# Reading the interface of a minibinder against a fungal oxidoreductase

The target is an NADP-dependent oxidoreductase domain-containing protein from leotiomyceta, and the sequence shown may be one domain of it. The site consists mostly of loops bearing aromatic, aliphatic and charged side chains.

Target sequence: MASEGIKVVFGTASFGNRDPWIAEDYLNKAFSILLAHGCNILDTAQLYGESEKRLGEVKAGEKFVIDTKWMGGWQPGWATKENIINTAKQSIEKLGVKQVDIFYIHSPDAAAPLEETLAGVNEVYKTGVFKRFGLSNYSPADVQKVYDVCKANNYVLPTVYQGNYSPVARRQETELFPTLTKLNIAFYAYSPLAGGFLTKTAQQIKDGAGRFSEEALGGMYRQMYMKPSYLEALSKWEQIANEEGCSRAELAYRWVTYNSPLKKQNGDGIIVGASTVEQLEQTLSGIEKGPLSSKACEGIDKIWEEIKHEAPLDNFSR

Starting binder, a helical protein of 64 residues: MTEEQKKMLLQSLKSYSHQIDNDFVGDIVAFFASFLGITKDEVKKVMSEFFAENYGEGGFEKLF

The predicted pose of the binder on its target:
């Protein structure tokens, strides 16, 4: 196992929601694989349907560190002090734990007073039910504002940010990372496979595979990635993976874990997912192979240079 | 569902529908069903109508 890689966190959004991630014996098989590879951190959220409850039912917190997220701005105006306190308590009860590690705000709620939101988070912190305050899907300016309000009021400071980041979504490096570094906030990368884009061939994207079908969400995902520069990049991605002797997914996971600007010493991490326990084993075993070759990294950097002019900032902003 | 429940759901969709993709849509349906105390089918119906009105043709139902 390469010791210089950032930490690996397993995403559990599917738990309790979709086969095969429903049955307890299947979940226990996944837990055994994770622990065998030294991965003891699970990520969930209030927004992930049955996930928190299912993790509690199978007693995941007895063996795993659990991170969860408060709903964010998904119901505008709901990020009041009272609502944060009450629903955080519900999350802890569902999870069946005394404490989670990271408690994130999943996204900003512009319709609620920020100081009231942060006072609520601080009240939850004082009860001891989480160790670290995190943010997700905040702009760099809003990260700075949250930090300043927390500091001015002697509230718990945010120390982790979870954001969209992959070999083809790297604008965060220039737009966000300087702010996080200045404020001593760690970064956890979600969607390191770009929503599955990096696991498909250009022909599969053109043929409308999966989320890239014209029927999926009115074709929104297809419109985002069905660009000449992205399809050309995907062909080059396949060539780099072939020459490196690994899958397209493994190429992305290893790059983010070892070869990206993310650093173990900053406390940075990667959120990985899987569709089956077999894929989970493949992913974790693949990450253990360590850094990519210099040639692969150069090719990946060239891809970014070729697409960055039309890359979105993240998958959240519009 | 009540008119207030529908109003709350539409308010959320106006703010965040552009963030919903096929990996997340099922989770969001389950969340709002539980949060509002309505059925998943009721949530899906409102979302389907909203998506048709705001994004044109496209199979919301095909995300499942």
């Amino acid at each position: 196992m390469a010791s210089e890689g950032i930490k690996v966190v397993f995403g559990t959004a599917s738990f309790g929601n979709r086969d095969p991630w429903i049955a307890e014996d299947y979940l226990n098989k996944a837990f055994s694989i994770l622990l065998a590879h030294g991965c003891n951190i699970l990520d969930t959220a209030q927004l992930y349907g049955e996930s928190e409850k299912r993790l509690g039912e199978v007693k995941a917190g007895e063996k795993f560190v659990i991170d969860t997220k408060w709903m964010g701005g998904w119901q505008p105006g709901w990020a009041t002090k009272e609502n944060i306190i009450n629903t955080a308590k519900q999350s802890i009860e569902k999870l069946g734990v005394k404490q989670v590690d990271i408690f994130y705000i999943h996204s900003p709620d512009a319709a609620a007073p920020l100081e009231e939101t942060l006072a609520g988070v601080n009240e939850v912190y004082k009860t001891g039910v989480f160790k670290r305050f995190g943010l997700s899907n905040y702009s760099p300016a809003d990260v700075q504002k949250v930090y300043d309000v927390c500091k001015a009021n002697n509230y718990v400071l945010p120390t982790v940010y979870q954001g969209n980041y992959s070999p083809v979504a790297r604008r965060q490096e220039t737009e966000l990372f300087p702010t996080l570094t200045k404020l001593n906030i760690a970064f956890y990368a979600y969607s390191p496979l770009a929503g599955g884009f990096l696991t498909k061939t250009a022909q599969q994207i053109k043929d409308g595979a999966g989320r890239f079908s014209e029927e999926a969400l009115g074709g929104m995902y297809r419109q985002m990635y069905m660009k000449p520069s992205y399809l050309e990049a995907l062909s080059k991605w396949e060539q780099i993976a072939n020459e490196e002797g690994c899958s397209r997914a493994e190429l992305a996971y290893r790059w983010v874990t070892y070869n990206s600007p993310l650093k173990k010493q900053n406390g940075d991490g990667i959120i990985v997912g899987a569709s089956t326990v077999e894929q989970l084993e493949q992913t974790l075993s693949g990450i253990e192979k360590g850094p990519l070759s210099s040639k692969a990294c150069e090719g990946i950097d060239k891809i970014w240079e070729e697409i960055k002019h039309e890359a979105p900032l993240d998958n959240f902003s519009r | 569902m009540t008119e207030e429940q529908k109003k709350m759901l539409l308010q959320s969709l106006k703010s965040y529908s552009h963030q919903i993709d096929n990996d997340f849509v099922g989770d969001i349906v389950a969340f709002f069903a539980s949060f509002l105390g309505i059925t998943k089918d009721e949530v899906k119906k409102v979302m389907s109508e909203f998506f048709a009105e705001n994004y044109g043709e496209g199979g919301f139902e095909k995300l499942f």

All structures here are computed, and each effect on binding reflects a prediction model's judgment of the interface rather than a measurement. Each design mutates the current lead, meaning the best binder so far, and is compared with it.

## 1. S12Y and Y55R

Binder Ser12, in helix 1, hydrogen-bonds to target Gln75 and the Trp74 backbone, while binder Tyr55, in helix 3, makes no lasting contact. What do tyrosine and arginine do in their places?

The design ranks far worse, and the model cannot place it reliably. Losing serine's hydrogen bonds is a plausible cause, though Y55R may contribute.

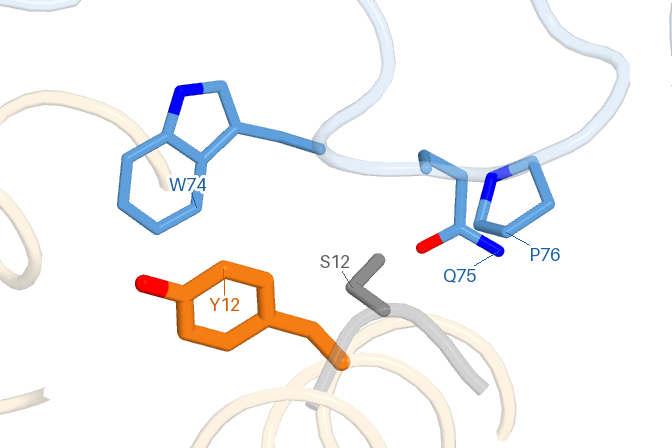
S12Y is shown with the old side chain in gray, the new one in orange, and target Trp74, Gln75 and Pro76 in blue. Only one of the repeated predictions is pictured each time, with dashes for its possible hydrogen bonds; a bond that most other predictions lack is treated as absent in the text.

## 2. S12H and Y16V

One turn from Ser12, binder Tyr16 rests against target Gly73, Trp74 and Phe316 and hydrogen-bonds to the Pro108 backbone. How does histidine at 12 with valine at 16 fare?

Predicted affinity is far lower, with no dependable binding geometry. Histidine may not fit where serine does, or valine may cover too little surface.

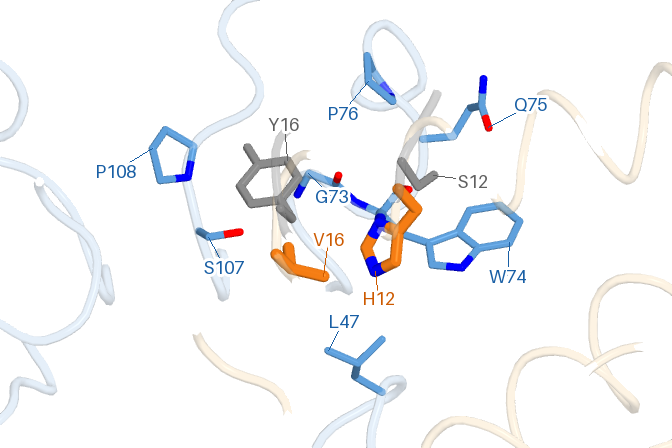
S12H and Y16V appear with target residues including Trp74, Gln75 and Pro108.

## 3. N22E and F35L

Binder loop residue Asn22 grazes target Gly210 and Arg211, and binder Phe35, in helix 2, lies against target Met71, Gln75 and Trp78. What follows from glutamate and leucine?

By the model, the design is far less likely to bind, and its placement is uncertain. Leucine may fill the ring's space poorly, but the added charge could also matter.

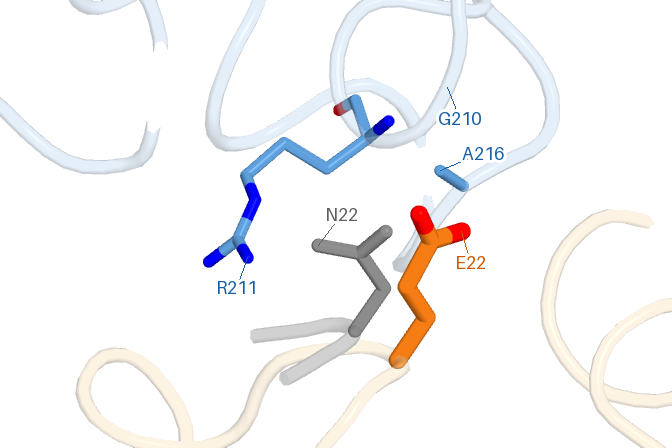
N22E is shown with target Gly210, Arg211 and Ala216.

## 4. F31A

Binder Phe31, in helix 2, nestles against target Gln46, Leu47 and Met71. What happens when it becomes alanine?

The design ranks far worse and yields no convincing complex. This lone mutation suggests that the ring supplies hydrophobic packing that a methyl group cannot replace.

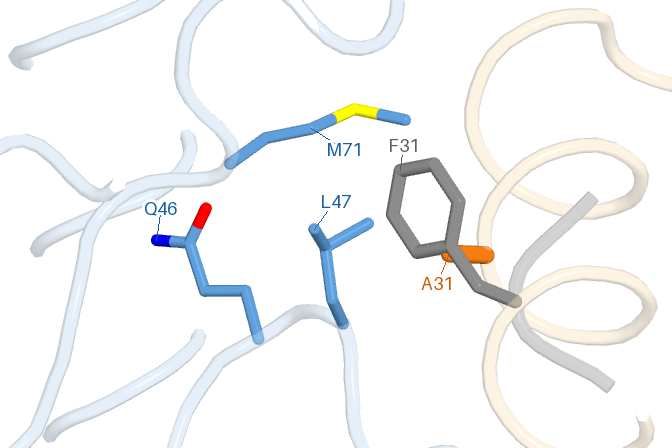
F31A is shown with target Gln46, Leu47 and Met71.

## 5. D23N and I28V

Binder loop residue Asp23 forms a salt bridge with target Arg211, and binder Ile28, in helix 2, contacts target Trp74. How do these conservative mutations compare with the current lead?

Predicted affinity is lower. Asn23 and Val28 keep the same target partners, but the salt bridge is gone. The missing charge is a likely cause, possibly alongside valine's smaller size.

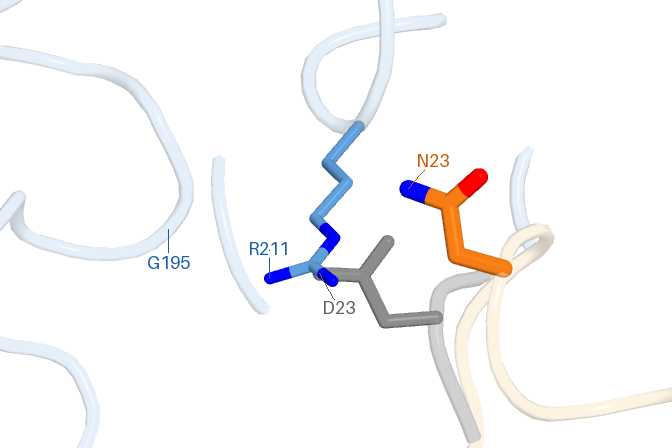
D23N appears with target Gly195 and Arg211.

## 6. Q19L

Binder Gln19, in helix 1, touches target Trp74 and Phe316. How does leucine do beside these rings?

The design ranks about the same, so the current lead stays. Leu19 keeps target Trp74 but loses Phe316, perhaps offsetting any benefit of a more hydrophobic side chain.

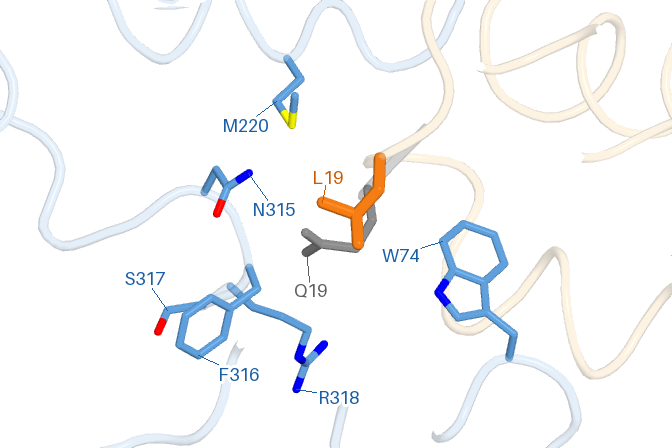
Q19L is shown with target residues including Trp74, Met220 and Phe316.

## 7. I20F and G58H

Both positions lie in binder loops: Ile20 leans on target Trp74, and Gly58 has no consistent partner. What is the effect of enlarging both?

Predicted affinity is far lower, and no reliable arrangement emerges. Phenylalanine may crowd the tryptophan, or histidine may strain a turn suited to glycine.

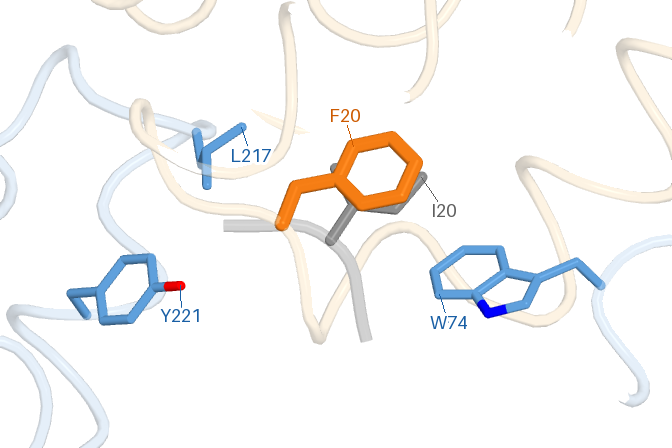
I20F appears with target Trp74, Leu217 and Tyr221.

## 8. D21L and F35H

Binder loop residue Asp21 touches target Tyr221, while binder Phe35 covers target Met71, Gln75 and Trp78. Where do leucine and histidine leave the design?

It ranks far worse, without a trustworthy docked structure. Both designs that replace Phe35 fare badly, hinting that a large nonpolar ring suits this patch, though neither isolates the position.

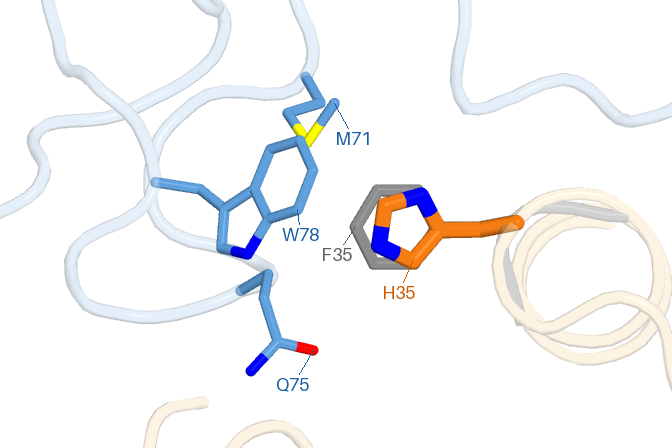
F35H is laid onto the earlier design's pose, with target Met71, Gln75 and Trp78.

## 9. Q19F

Binder Gln19 sits against target Trp74 and Phe316. What does an aromatic ring do here?

Predicted affinity is essentially unchanged, and the mutation is not kept. Phe19 retains both partners and also reaches target Met220 and Asn315, so broader contact need not improve a ranking.

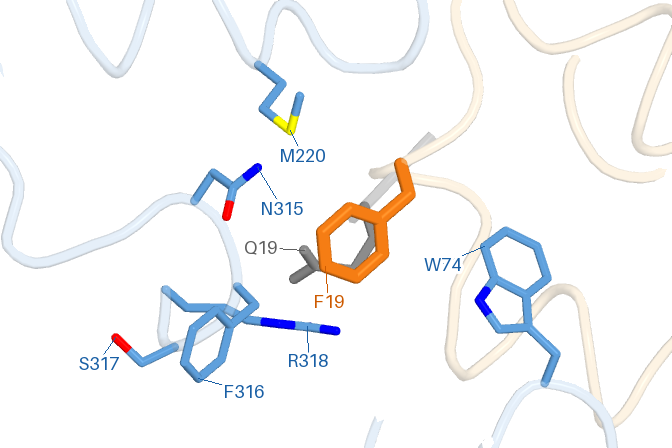
Q19F is shown with target residues including Trp74, Met220, Asn315 and Phe316.

## 10. Y16K

Binder Tyr16 contacts target Gly73, Trp74 and Phe316 and bonds to the Pro108 backbone. How does lysine compare?

The design ranks far better and becomes the current lead. Lys16 still lies along target Gly73 and Trp74, but trades the other contacts for a hydrogen bond to target Ser107. Its slim, flexible chain may fit more easily than a ring, while offering reach that valine lacks.

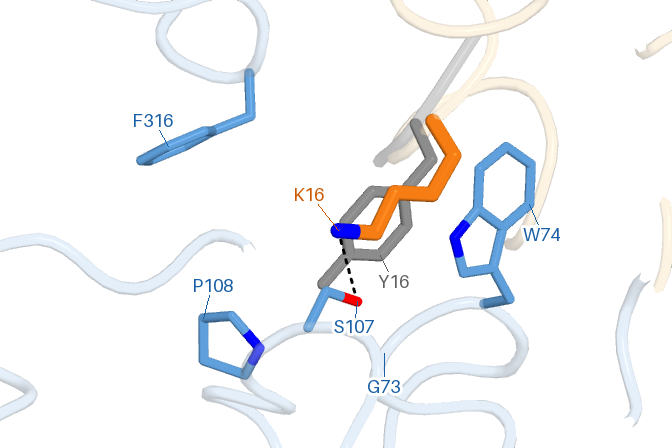
Y16K appears with target Gly73, Trp74, Ser107, Pro108 and Phe316.

## 11. Q11Y and G59Y

In the current lead, Gln11 of helix 1 brushes target Gln75 and Pro76, and Gly59 of helix 4 brushes target Glu215. What comes of tyrosine at both positions?

The model rates this design less likely to bind. Binder Tyr11 rests on target Pro76, while binder Tyr59 only skims the target loop around Glu215. Binder Ser15, Phe24 and Phe51 lose contacts with target Arg318, Tyr48 and Leu217, respectively, suggesting that the added bulk shifts the binder.

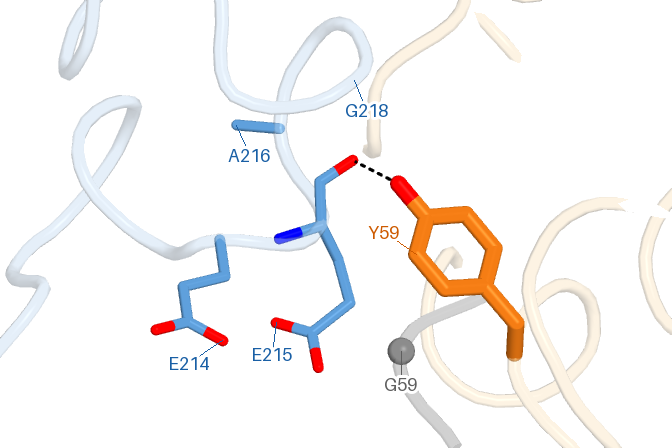
G59Y is shown with target Glu214, Glu215, Ala216 and Gly218.

## 12. Q11V and Q19K

Binder Gln11 lightly touches target Gln75 and Pro76, and binder Gln19 meets target Trp74 and Phe316. How do valine and lysine fare?

Predicted affinity is far lower, and the binder's position is unresolved. Since position 19 tolerates leucine and phenylalanine, a positive charge there, near binder Lys16, is a reasonable suspect. Q11V cannot be ruled out.

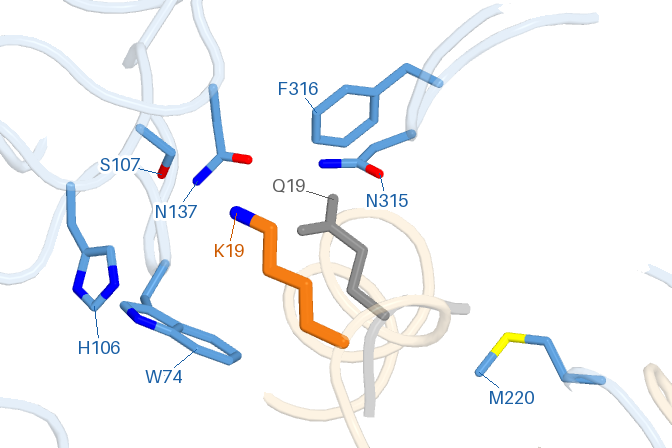
Q19K appears with target residues including Trp74, Ser107 and Phe316.

## 13. D23E and D27A

Binder Asp23 pairs with target Arg211 and makes a backbone hydrogen bond to target Arg18. Binder Asp27, in helix 2, forms a salt bridge with that same Arg18, bonds to target Asn17 and touches target Tyr48. What if the first lengthens and the second shrinks?

The design ranks better and becomes the current lead. Glu23 keeps the Arg211 salt bridge. Ala27 gives up the polar side-chain contacts but stays against Tyr48 and bonds backbone to backbone with target Gly49.

Elsewhere, binder Gln11, Ile20 and Lys40 gain polar links to target Gln75, Gly218 and Glu50, respectively, while binder Phe24 leaves target Leu47. The binder may be settling more favorably, though neither mutation can be credited alone.

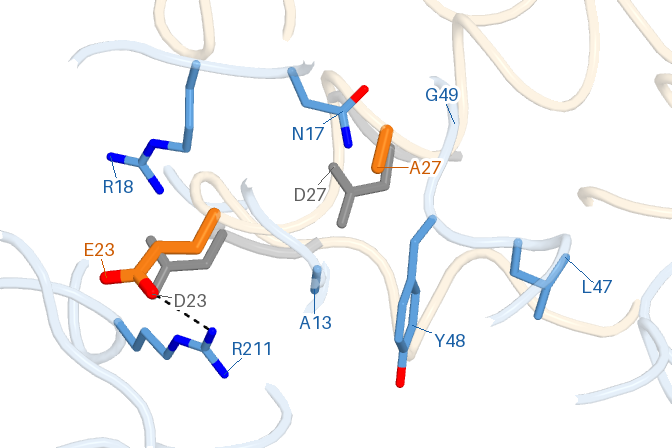
D27A and D23E are shown with target residues including Arg18, Tyr48, Gly49 and Arg211.

## 14. S34D and G59A

Binder Ser34, in helix 2, just reaches target Lys94, and binder Gly59 grazes target Glu215 and Leu217. What do aspartate and alanine change?

Predicted affinity is higher, and both mutations carry forward. Asp34 forms a salt bridge with Lys94, while Ala59 only brushes target Ala216. Binder Phe24 regains target Leu47, and binder Ile20 loses its bond to target Gly218. The charge pair may explain the gain, although alanine could also steady helix 4.

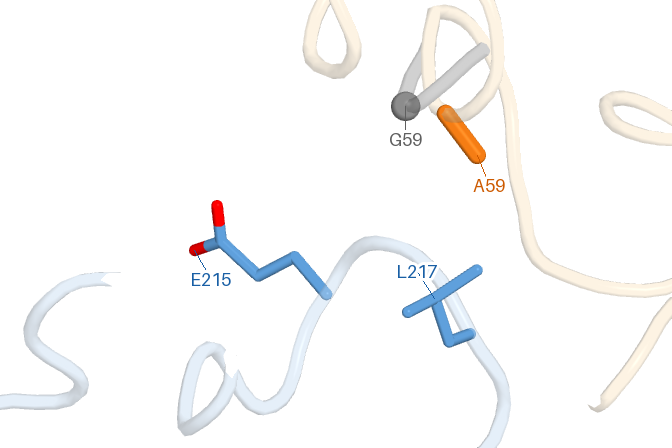
G59A appears with target Glu215 and Leu217.

## 15. S12Y and F32Y

Binder Ser12 still bonds to target Gln75 and the Trp74 backbone, and binder Phe32, in helix 2, makes glancing contact with Trp74. How does the current lead respond to tyrosine at both?

The design ranks worse. Tyr12 lies against Trp74 without serine's hydrogen bonds, while Tyr32 and binder Met8 gain bonds to Gln75. Binder Gln19, Ile20 and Ile28 all lose Trp74, suggesting that the added bulk disrupts packing around this target ring.

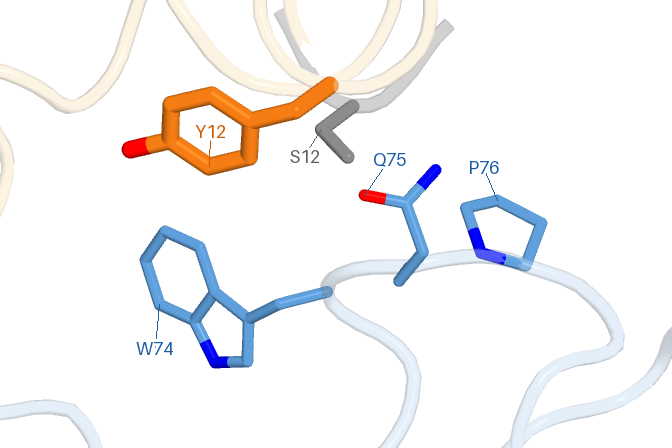
S12Y is shown with target Trp74, Gln75 and Pro76.

## 16. F24N and A27Y

In helix 2, binder Phe24 contacts target Leu47 and Trp74, and binder Ala27 meets target Tyr48 and Gly49. What happens when position 24 loses a ring and position 27 gains one?

By the model, the design is more likely to bind, making it the current lead. Asn24 only grazes target Arg211, but Tyr27 keeps the Gly49 backbone bond and spreads over target Ala13, Asn17, Leu47 and Tyr48. Binder Met8 and Glu23 gain backbone hydrogen bonds to target Gln75 and Arg18, while binder Gln11 loses its hold on target Gln75 and Pro76. The new ring may more than replace the old, though the mutations are not tested separately.

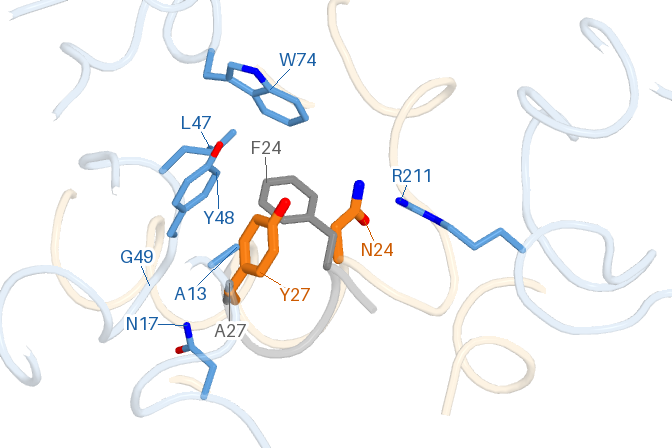
A27Y and F24N appear with target residues including Asn17, Leu47, Tyr48 and Arg211.

## What this target wants from a binder

Design 16 is the best overall and ranks far better than the start, with a confidently predicted interface. Relative to the start, it carries Y16K, D23E, F24N, D27Y, S34D and G59A.

Final sequence: MTEEQKKMLLQSLKSKSHQIDNENVGYIVAFFADFLGITKDEVKKVMSEFFAENYGEGAFEKLF

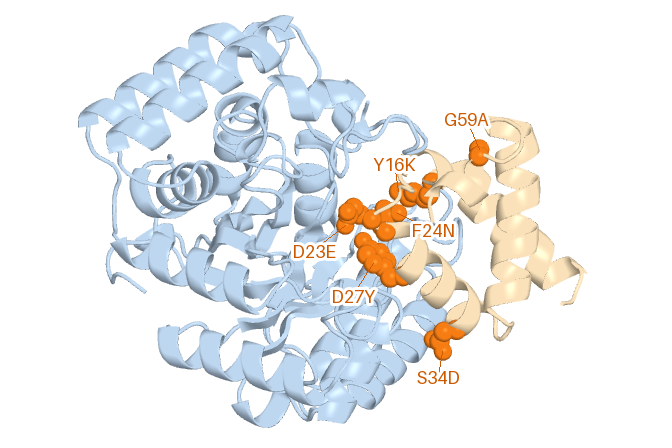
The whole final complex shows the target in pale blue, the binder in pale orange and side chains that differ from the start as orange spheres.

The predictions favor surrounding target Trp74 with a small hydrogen-bonding serine at binder position 12, lysine at 16 and isoleucines at 20 and 28. Binder Phe31 and Phe35 cover the patch around target Met71, and Tyr27, paired with Asn24, lies along target Leu47 to Gly49. Acidic residues at binder positions 21, 23 and 34 form the final model's salt bridges with target Arg211, Arg18 and Lys94, respectively. The evidence is clearest for Lys16 and Phe31, where single mutations isolate the effect.

Binder position 19 accepts glutamine, leucine or phenylalanine about equally. The predictions disfavor trimming Phe31 to alanine and, less certainly because these mutations come in pairs, adding bulk at 12 or 20, replacing Phe35, neutralizing 23, placing lysine at 19 or putting tyrosines at 11 and 59.